# Designing a nanobody against a PqqD family protein

The surface this nanobody covers is a stretch of beta strands, with exposed valines and a phenylalanine, bordered by glutamate-bearing loops and part of a helix. It belongs to the target, a PqqD family protein from candidate division MSBL1.

Target sequence: MSNKLQKKGKLAKSEEGELVLMNDDDQVFEADRIVIAIWDRCEGDISSSELSEEISEKSGEDQDKIQAAVVKIVDQLENANLLKTTE

Starting nanobody sequence: EVQLVESGGGLVQPGGSLRLSCAASGYTYSIPIMGWYRQAPGKGREFVAAITRGGNTIYADSVKGRFTISRDNSKNTVYLQMNSLRAEDTAVYYCAALAYGGGWKQYWGQGTQVTVSS

Every structure and binding outcome here is a computational prediction, and none has been measured in an experiment. Residues are numbered sequentially along each chain, not by an antibody convention.

Of the binder's three variable loops, CDR2 initially meets the target's Ser14, Glu15, Glu16, Glu18 and Glu30, along with the nonpolar Val20 and Val28. CDR3 lies against the target's Gln27, Phe29, Asn79 and Ala80. In the binder's framework, Tyr37 and Phe47 contact target Asp26, and Lys64 forms a salt bridge with target Glu15. Each step makes substitutions in the parent sequence, meaning the best binder so far.

Step 1. Asparagine 56 to histidine in CDR2 is paired with leucine 98 to serine in CDR3. Asn56 hydrogen-bonds to target Ser14 and Glu30 and touches Glu18, while Leu98 rests on target Gln27 and Phe29. The pair is predicted to impair binding and is dropped. His56 lies against target Glu16 and Glu18 without the old hydrogen bonds, Ser98 bonds to the backbone of target Val28, and binder Thr52 loses its hold on Glu30. Either the disturbed polar network or the missing leucine could be responsible.

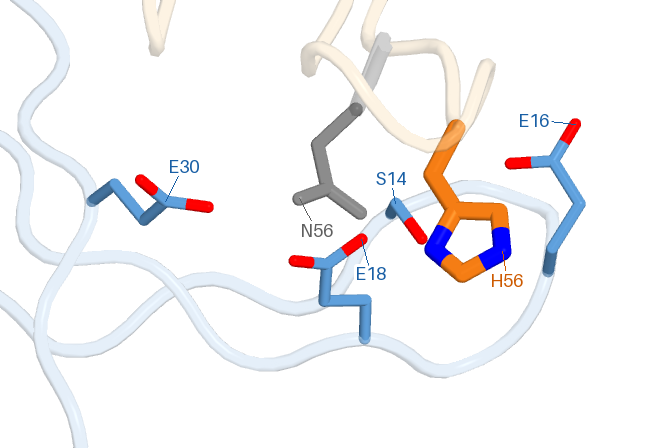
Asparagine 56 to histidine, with the old side chain gray, the new one orange, and target Ser14, Glu16, Glu18 and Glu30 blue. Dashes in these pictures mark polar contacts in a single prediction; the text goes by what most predictions agree on, which may be fewer bonds.

Step 2. Asparagine 56 to tyrosine puts an aromatic ring in place of the small amide that bonds to target Ser14 and Glu30. This is predicted to impair binding greatly, and the parent sequence stays. The variant cannot be placed reliably on the target, perhaps because tyrosine is too long to reproduce those close hydrogen bonds.

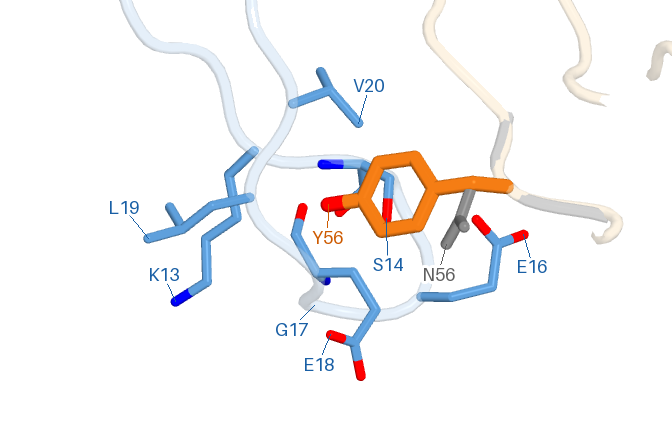
Asparagine 56 to tyrosine, laid onto the parent's pose near target Ser14, Glu16 and Glu18.

Step 3. Glycine 54 to serine adds a side chain at a CDR2 position that only grazes target Glu30. The substitution is predicted to improve binding and joins the parent sequence. Ser54 now hydrogen-bonds to Glu30. A hydroxyl is a good donor for a carboxylate, and this one is probably small enough to fit without displacing its neighbours.

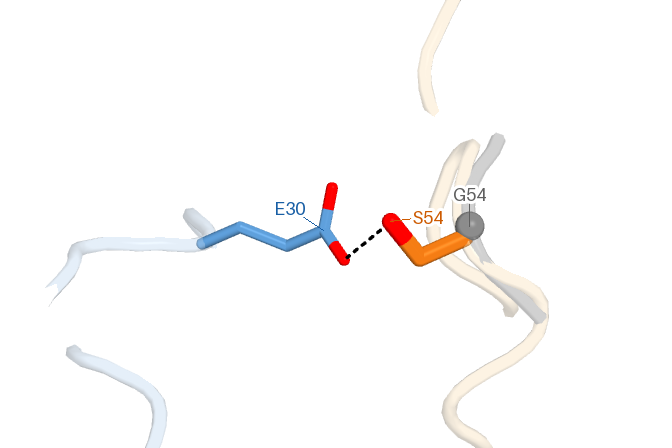
Glycine 54 to serine, beside target Glu30.

Step 4. Asparagine 56 to tyrosine is now made with Ser54 present, where Asn56 still bonds to target Ser14 and Glu30. It is predicted to impair binding severely and is discarded. No dependable arrangement of the complex emerges, which suggests that the added serine cannot compensate for losing the asparagine.

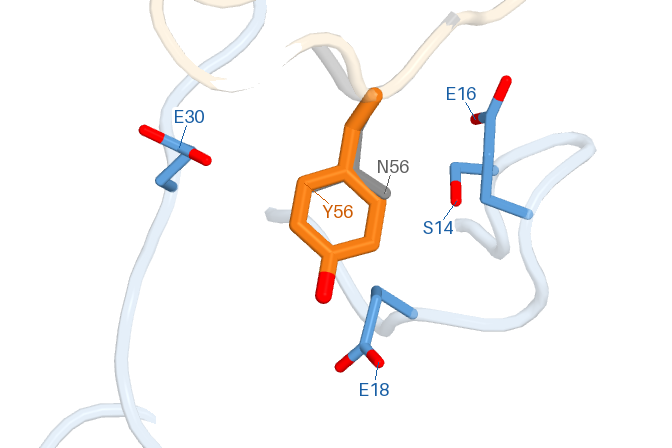
Asparagine 56 to tyrosine, laid onto the parent's pose near target Ser14, Glu18 and Glu30.

Step 5. Isoleucine 58 to arginine changes a CDR2 residue that sits on target Ser14, Val20 and Val28. Predicted binding is greatly impaired, so Ile58 stays. The binder's position becomes uncertain. A likely reason is that the valines suit a branched hydrocarbon and offer nothing to offset the cost of burying a charge.

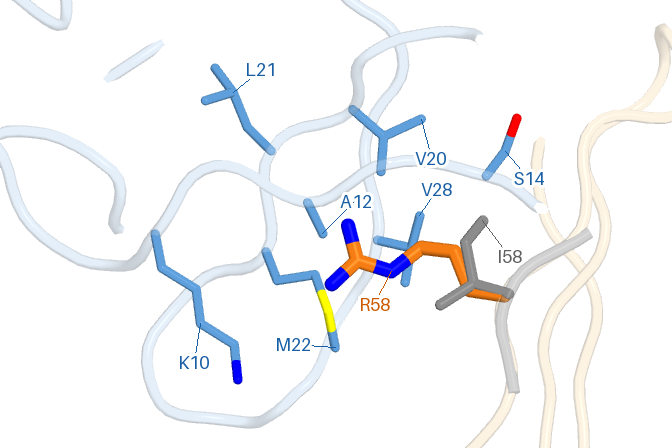
Isoleucine 58 to arginine, laid onto the parent's pose near target Ser14, Val20 and Val28.

Step 6. Threonine 57 to asparagine comes with leucine 98 to phenylalanine. Thr57 makes a backbone-to-backbone hydrogen bond with target Glu15 and also bonds to Glu16, while Leu98 touches target Gln27 and Phe29. Together they are predicted to impair binding sharply, and neither is kept. Asn57 retains the Glu15 bond but loses those to Glu16, and Phe98 lies on target Val28 and Phe29. Binder Thr52 and Ser54 also stop bonding to Glu30, so the interface appears to shift, though neither substitution can be singled out.

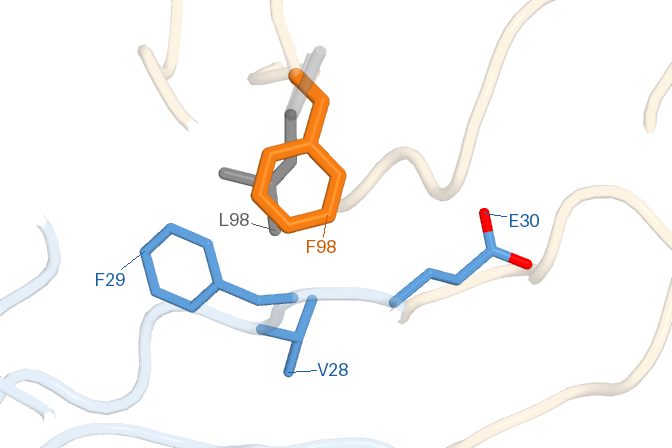
Leucine 98 to phenylalanine near target Val28, Phe29 and Glu30, with the parent laid onto the new pose.

Step 7. Asparagine 56 to aspartate keeps the shape of the residue bonding to target Ser14 and Glu30 but makes it negative. This is predicted to impair binding, and the parent sequence stands. The nanobody docks differently, with Asp56 forming a salt bridge to target Lys7 while lying near the like-charged Asp40. The glutamates of the original site plausibly repel a carboxylate, which also lacks the amide's ability to donate hydrogen bonds.

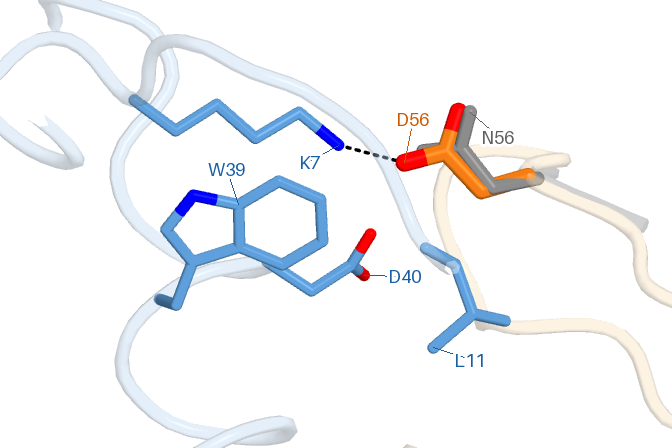
Asparagine 56 to aspartate near target Lys7 and Asp40, with the parent laid onto the new pose.

Step 8. Alanine 50 to glycine removes a CDR2 methyl group that touches target Val28. The change is predicted to impair binding heavily and is not retained. No trustworthy complex results. Losing the methyl may leave a gap against the valine, and glycine's flexibility may also loosen the strand leading into the loop.

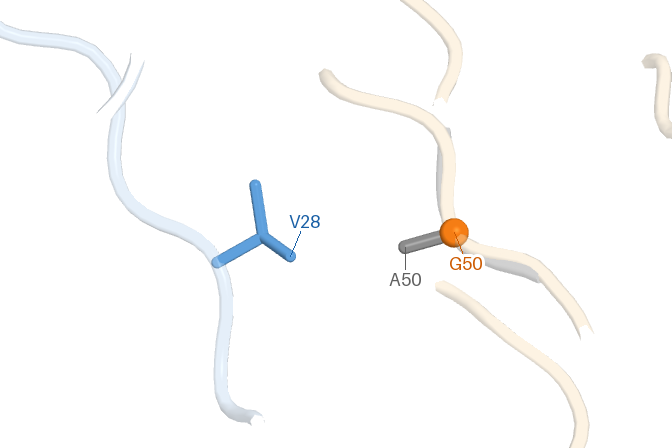
Alanine 50 to glycine, laid onto the parent's pose beside target Val28.

Step 9. Tryptophan 104 to leucine alters the CDR3 residue spanning target Phe29 and the helix residues Asn79 and Ala80. Binding is predicted to be greatly impaired, so Trp104 remains. The variant has no well-defined position on the target. Leucine is hydrophobic too, but it probably cannot reach from strand to helix as the broad indole ring does.

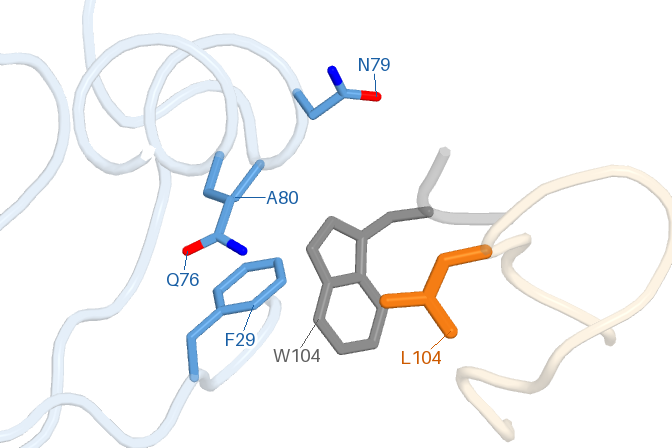
Tryptophan 104 to leucine, laid onto the parent's pose near target Phe29, Asn79 and Ala80.

Step 10. Threonine 52 to isoleucine replaces a CDR2 side chain that both touches and hydrogen-bonds to target Glu30. Predicted binding is essentially unchanged, and the parent sequence keeps threonine. Ile52 still touches Glu30 without the hydrogen bond, and binder Asn56 loses its bond to target Ser14. Both threonine and isoleucine branch at the beta carbon, so shape may matter more here than the hydroxyl.

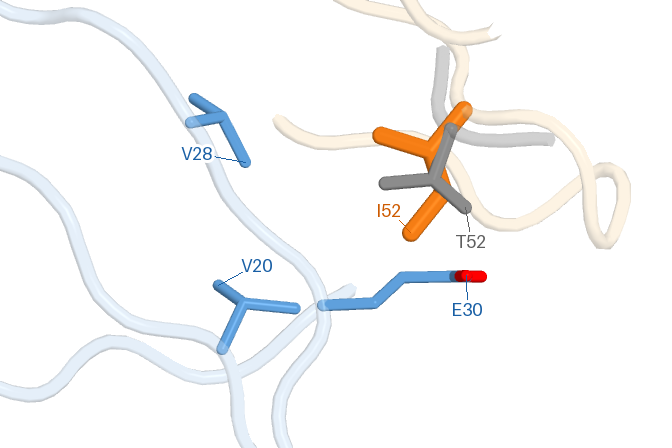
Threonine 52 to isoleucine, with target Val20, Val28 and Glu30.

Step 11. Proline 32 to asparagine changes a CDR1 residue with no consistent target contact. It is predicted to improve binding and is carried forward. Asn32 makes no consistent contact either, and binder Ile58 loses touch with target Val28, so the contacts do not explain the gain. Releasing proline's constraint on the loop backbone is one possibility.

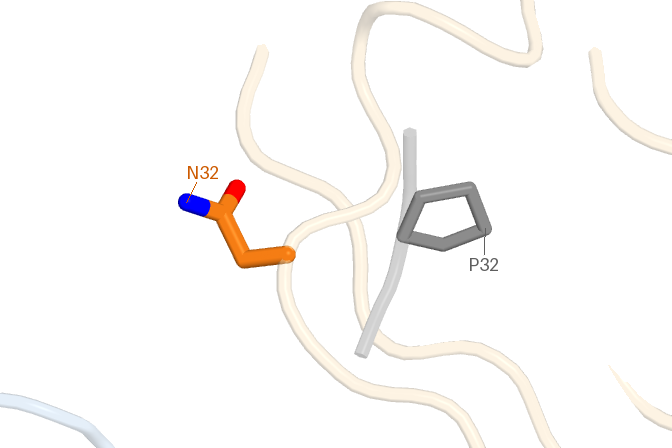
Proline 32 to asparagine, with no target residue near enough to draw.

Step 12. Tyrosine 29 to phenylalanine in CDR1 accompanies asparagine 56 to tyrosine. Binder Tyr29 has no lasting contact with the target, and in this parent Asn56 bonds to target Ser14 and touches Glu18. The combination is predicted to impair binding and is set aside. The new phenylalanine makes no lasting contact, while Tyr56 leans on target Glu18 and Glu30. Its failure to bond to Ser14 may account for the setback.

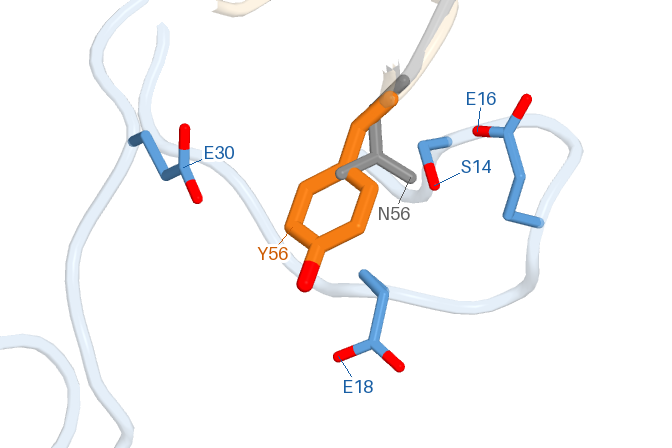
Asparagine 56 to tyrosine, with target Ser14, Glu16, Glu18 and Glu30.

Step 13. Asparagine 56 to tyrosine is made alone in the same parent, replacing the partner of target Ser14 and Glu18. It is predicted to impair binding greatly, and Asn56 stays. Tyr56 again touches target Glu18 and Glu30 and loses Ser14, so this substitution is enough to do harm. Phenylalanine at binder position 29 may have softened the effect in step 12, but the contacts do not show how.

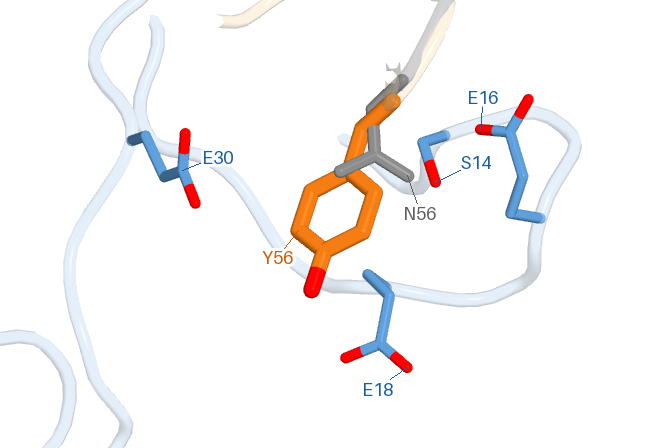
Asparagine 56 to tyrosine, among target Ser14, Glu16, Glu18 and Glu30.

Step 14. Asparagine 56 to aspartate is tried with Asn32 present, changing the amide beside target Ser14 and Glu18 into an acid. The prediction is severely impaired binding, and the substitution is dropped. This time no credible docking appears. As in step 7, a negative charge seems ill suited to this acidic neighbourhood.

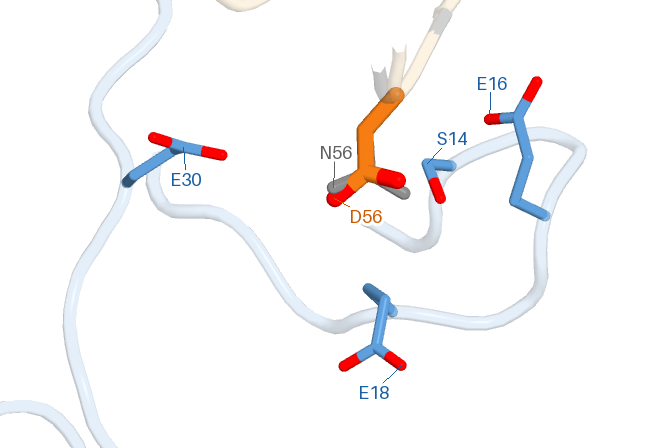
Asparagine 56 to aspartate, laid onto the parent's pose near target Ser14, Glu16 and Glu18.

Step 15. Asparagine 56 to phenylalanine places a nonpolar ring where the amide bonds to target Ser14 and touches Glu18. This is predicted to impair binding strongly, leaving the parent sequence as it is. The modelled complex is too uncertain to read contacts from. Taken with the other replacements here, the result suggests that the site needs a side chain that is at once small, neutral and polar.

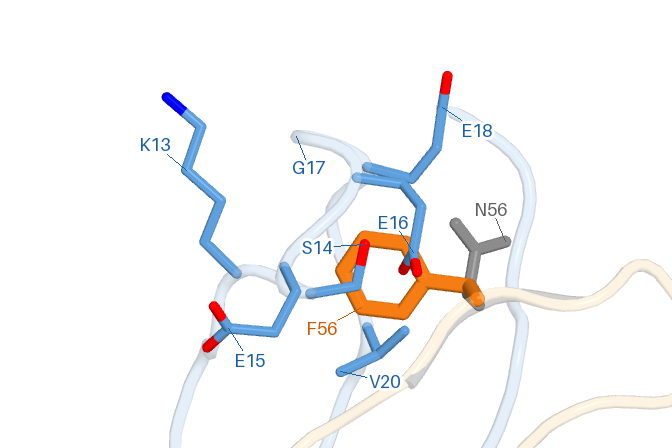
Asparagine 56 to phenylalanine, laid onto the parent's pose near target Ser14, Glu18 and Val20.

Step 16. Threonine 52 to phenylalanine enlarges a residue that rests against target Glu30 and bonds to it. Predicted binding is badly impaired, so Thr52 is retained. The nanobody finds no reliable placement. Since isoleucine is tolerated without a hydroxyl, the ring's bulk and shape are a likelier cause than the lost hydrogen bond.

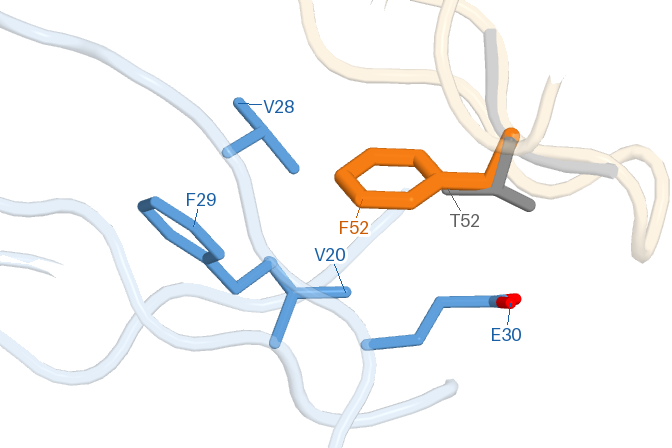
Threonine 52 to phenylalanine, laid onto the parent's pose near target Val20, Val28 and Glu30.

Step 17. Threonine 28 to isoleucine and isoleucine 33 to threonine are made together in CDR1. Binder Thr28 has no regular target contact, whereas Ile33 in this parent touches target Val28. The pair is predicted to improve binding, and both enter the parent sequence. Thr33 keeps the contact with Val28 and adds a hydrogen bond to its backbone, while Ile28 makes no regular contact. Binder Asn32 now bonds to the backbone of target Glu30, and the backbones of binder Arg53 and Ser54 also bond to that glutamate, although binder Gln106 loses its bond to target Gln27. The richer polar network probably explains the gain, but neither substitution is tested alone.

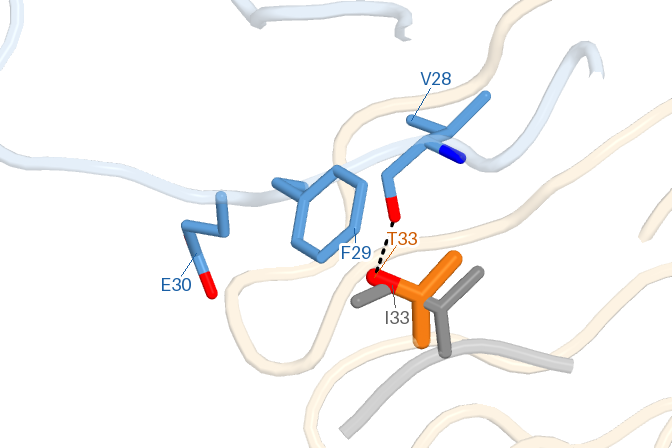
Isoleucine 33 to threonine, with target Val28, Phe29 and Glu30.

Step 18. Threonine 52 to histidine is combined with leucine 98 to lysine. Thr52 bonds to target Glu30, and Leu98 covers target Gln27 and Phe29. These substitutions are predicted to impair binding greatly, and both are discarded. With no dependable structure, the cause is open: histidine may crowd position 52 as phenylalanine seems to, lysine may bring a charge against the target's aromatic ring, or both.

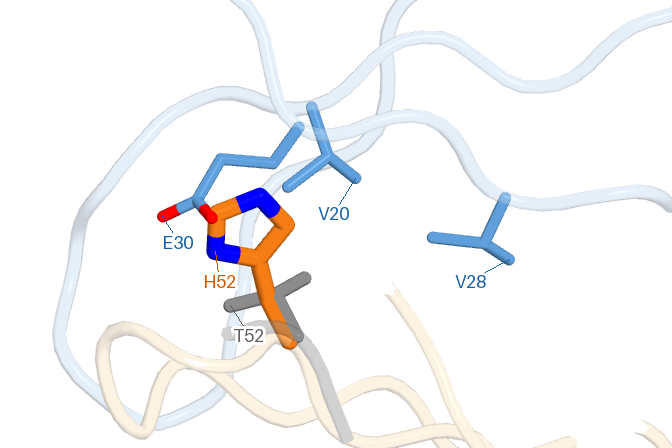
Threonine 52 to histidine, laid onto the parent's pose near target Val20, Val28 and Glu30.

Step 19. Isoleucine 58 to arginine is made in the current parent, where Ile58 contacts target Ser14 and Val20. It is predicted to impair binding severely, and isoleucine stays. As in step 5, the binder cannot be positioned with confidence. Even with CDR1 altered, this patch appears unable to accommodate a long, charged side chain.

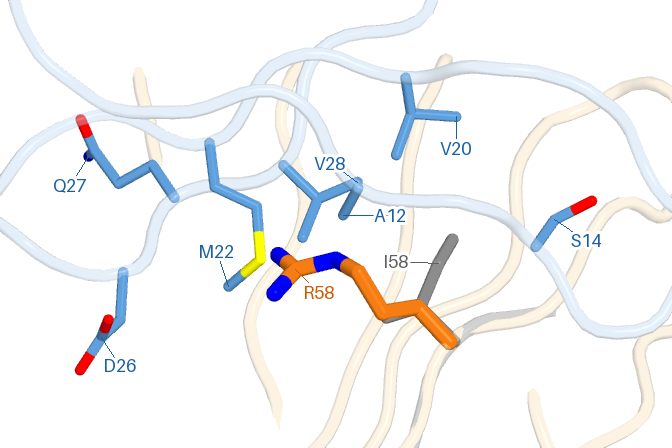
Isoleucine 58 to arginine, laid onto the parent's pose near target Ser14, Val20 and Met22.

The best design is the one from step 17. It carries threonine 28 to isoleucine, proline 32 to asparagine, isoleucine 33 to threonine and glycine 54 to serine. Its interface is modelled with confidence, and it is predicted to bind far better than the starting nanobody.

Final nanobody sequence: EVQLVESGGGLVQPGGSLRLSCAASGYIYSINTMGWYRQAPGKGREFVAAITRSGNTIYADSVKGRFTISRDNSKNTVYLQMNSLRAEDTAVYYCAALAYGGGWKQYWGQGTQVTVSS

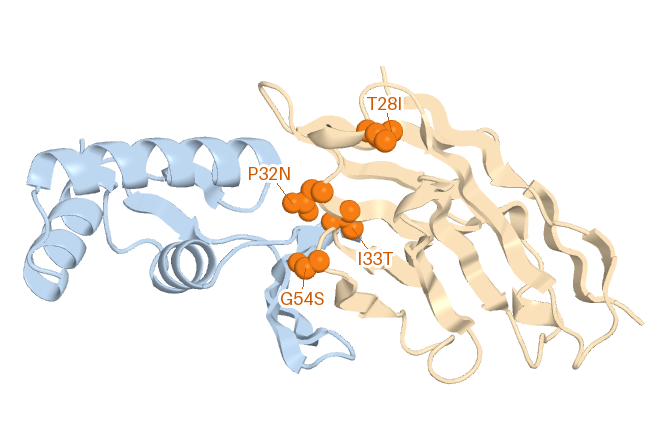
The whole final complex, with the target pale blue, the binder pale orange and the side chains that differ from the start as orange spheres.

The predictions favor small, neutral hydrogen-bonding groups around target Glu30 and the backbone leading up to it. Binder Ser54 and Thr52 engage the glutamate, while Asn32 and Thr33 bond to the backbone of target Glu30 and Val28, respectively. Position 52 also accepts isoleucine, so a compact, branched shape seems sufficient there. Beside target Ser14, binder Asn56 is preferred to every replacement tried, and its neighbour Thr57 holds the target's loop at Glu15 and Glu16.

Over the nonpolar surface, the predictions favor keeping closely fitted hydrophobic side chains: binder Ala50 on target Val28, Ile58 on Val20, and the broad ring of Trp104 between Phe29 and the helix. Binder Leu98 also covers Phe29, although its replacements are only tested alongside other substitutions.

They disfavor aromatic rings at binder positions 52 and 56, a negative charge at 56, and smaller side chains at 50 or 104. Arginine at 58 is also disfavored, however acidic the surrounding surface. In these models, the target is best served by modest polar side chains placed around an intact hydrophobic centre.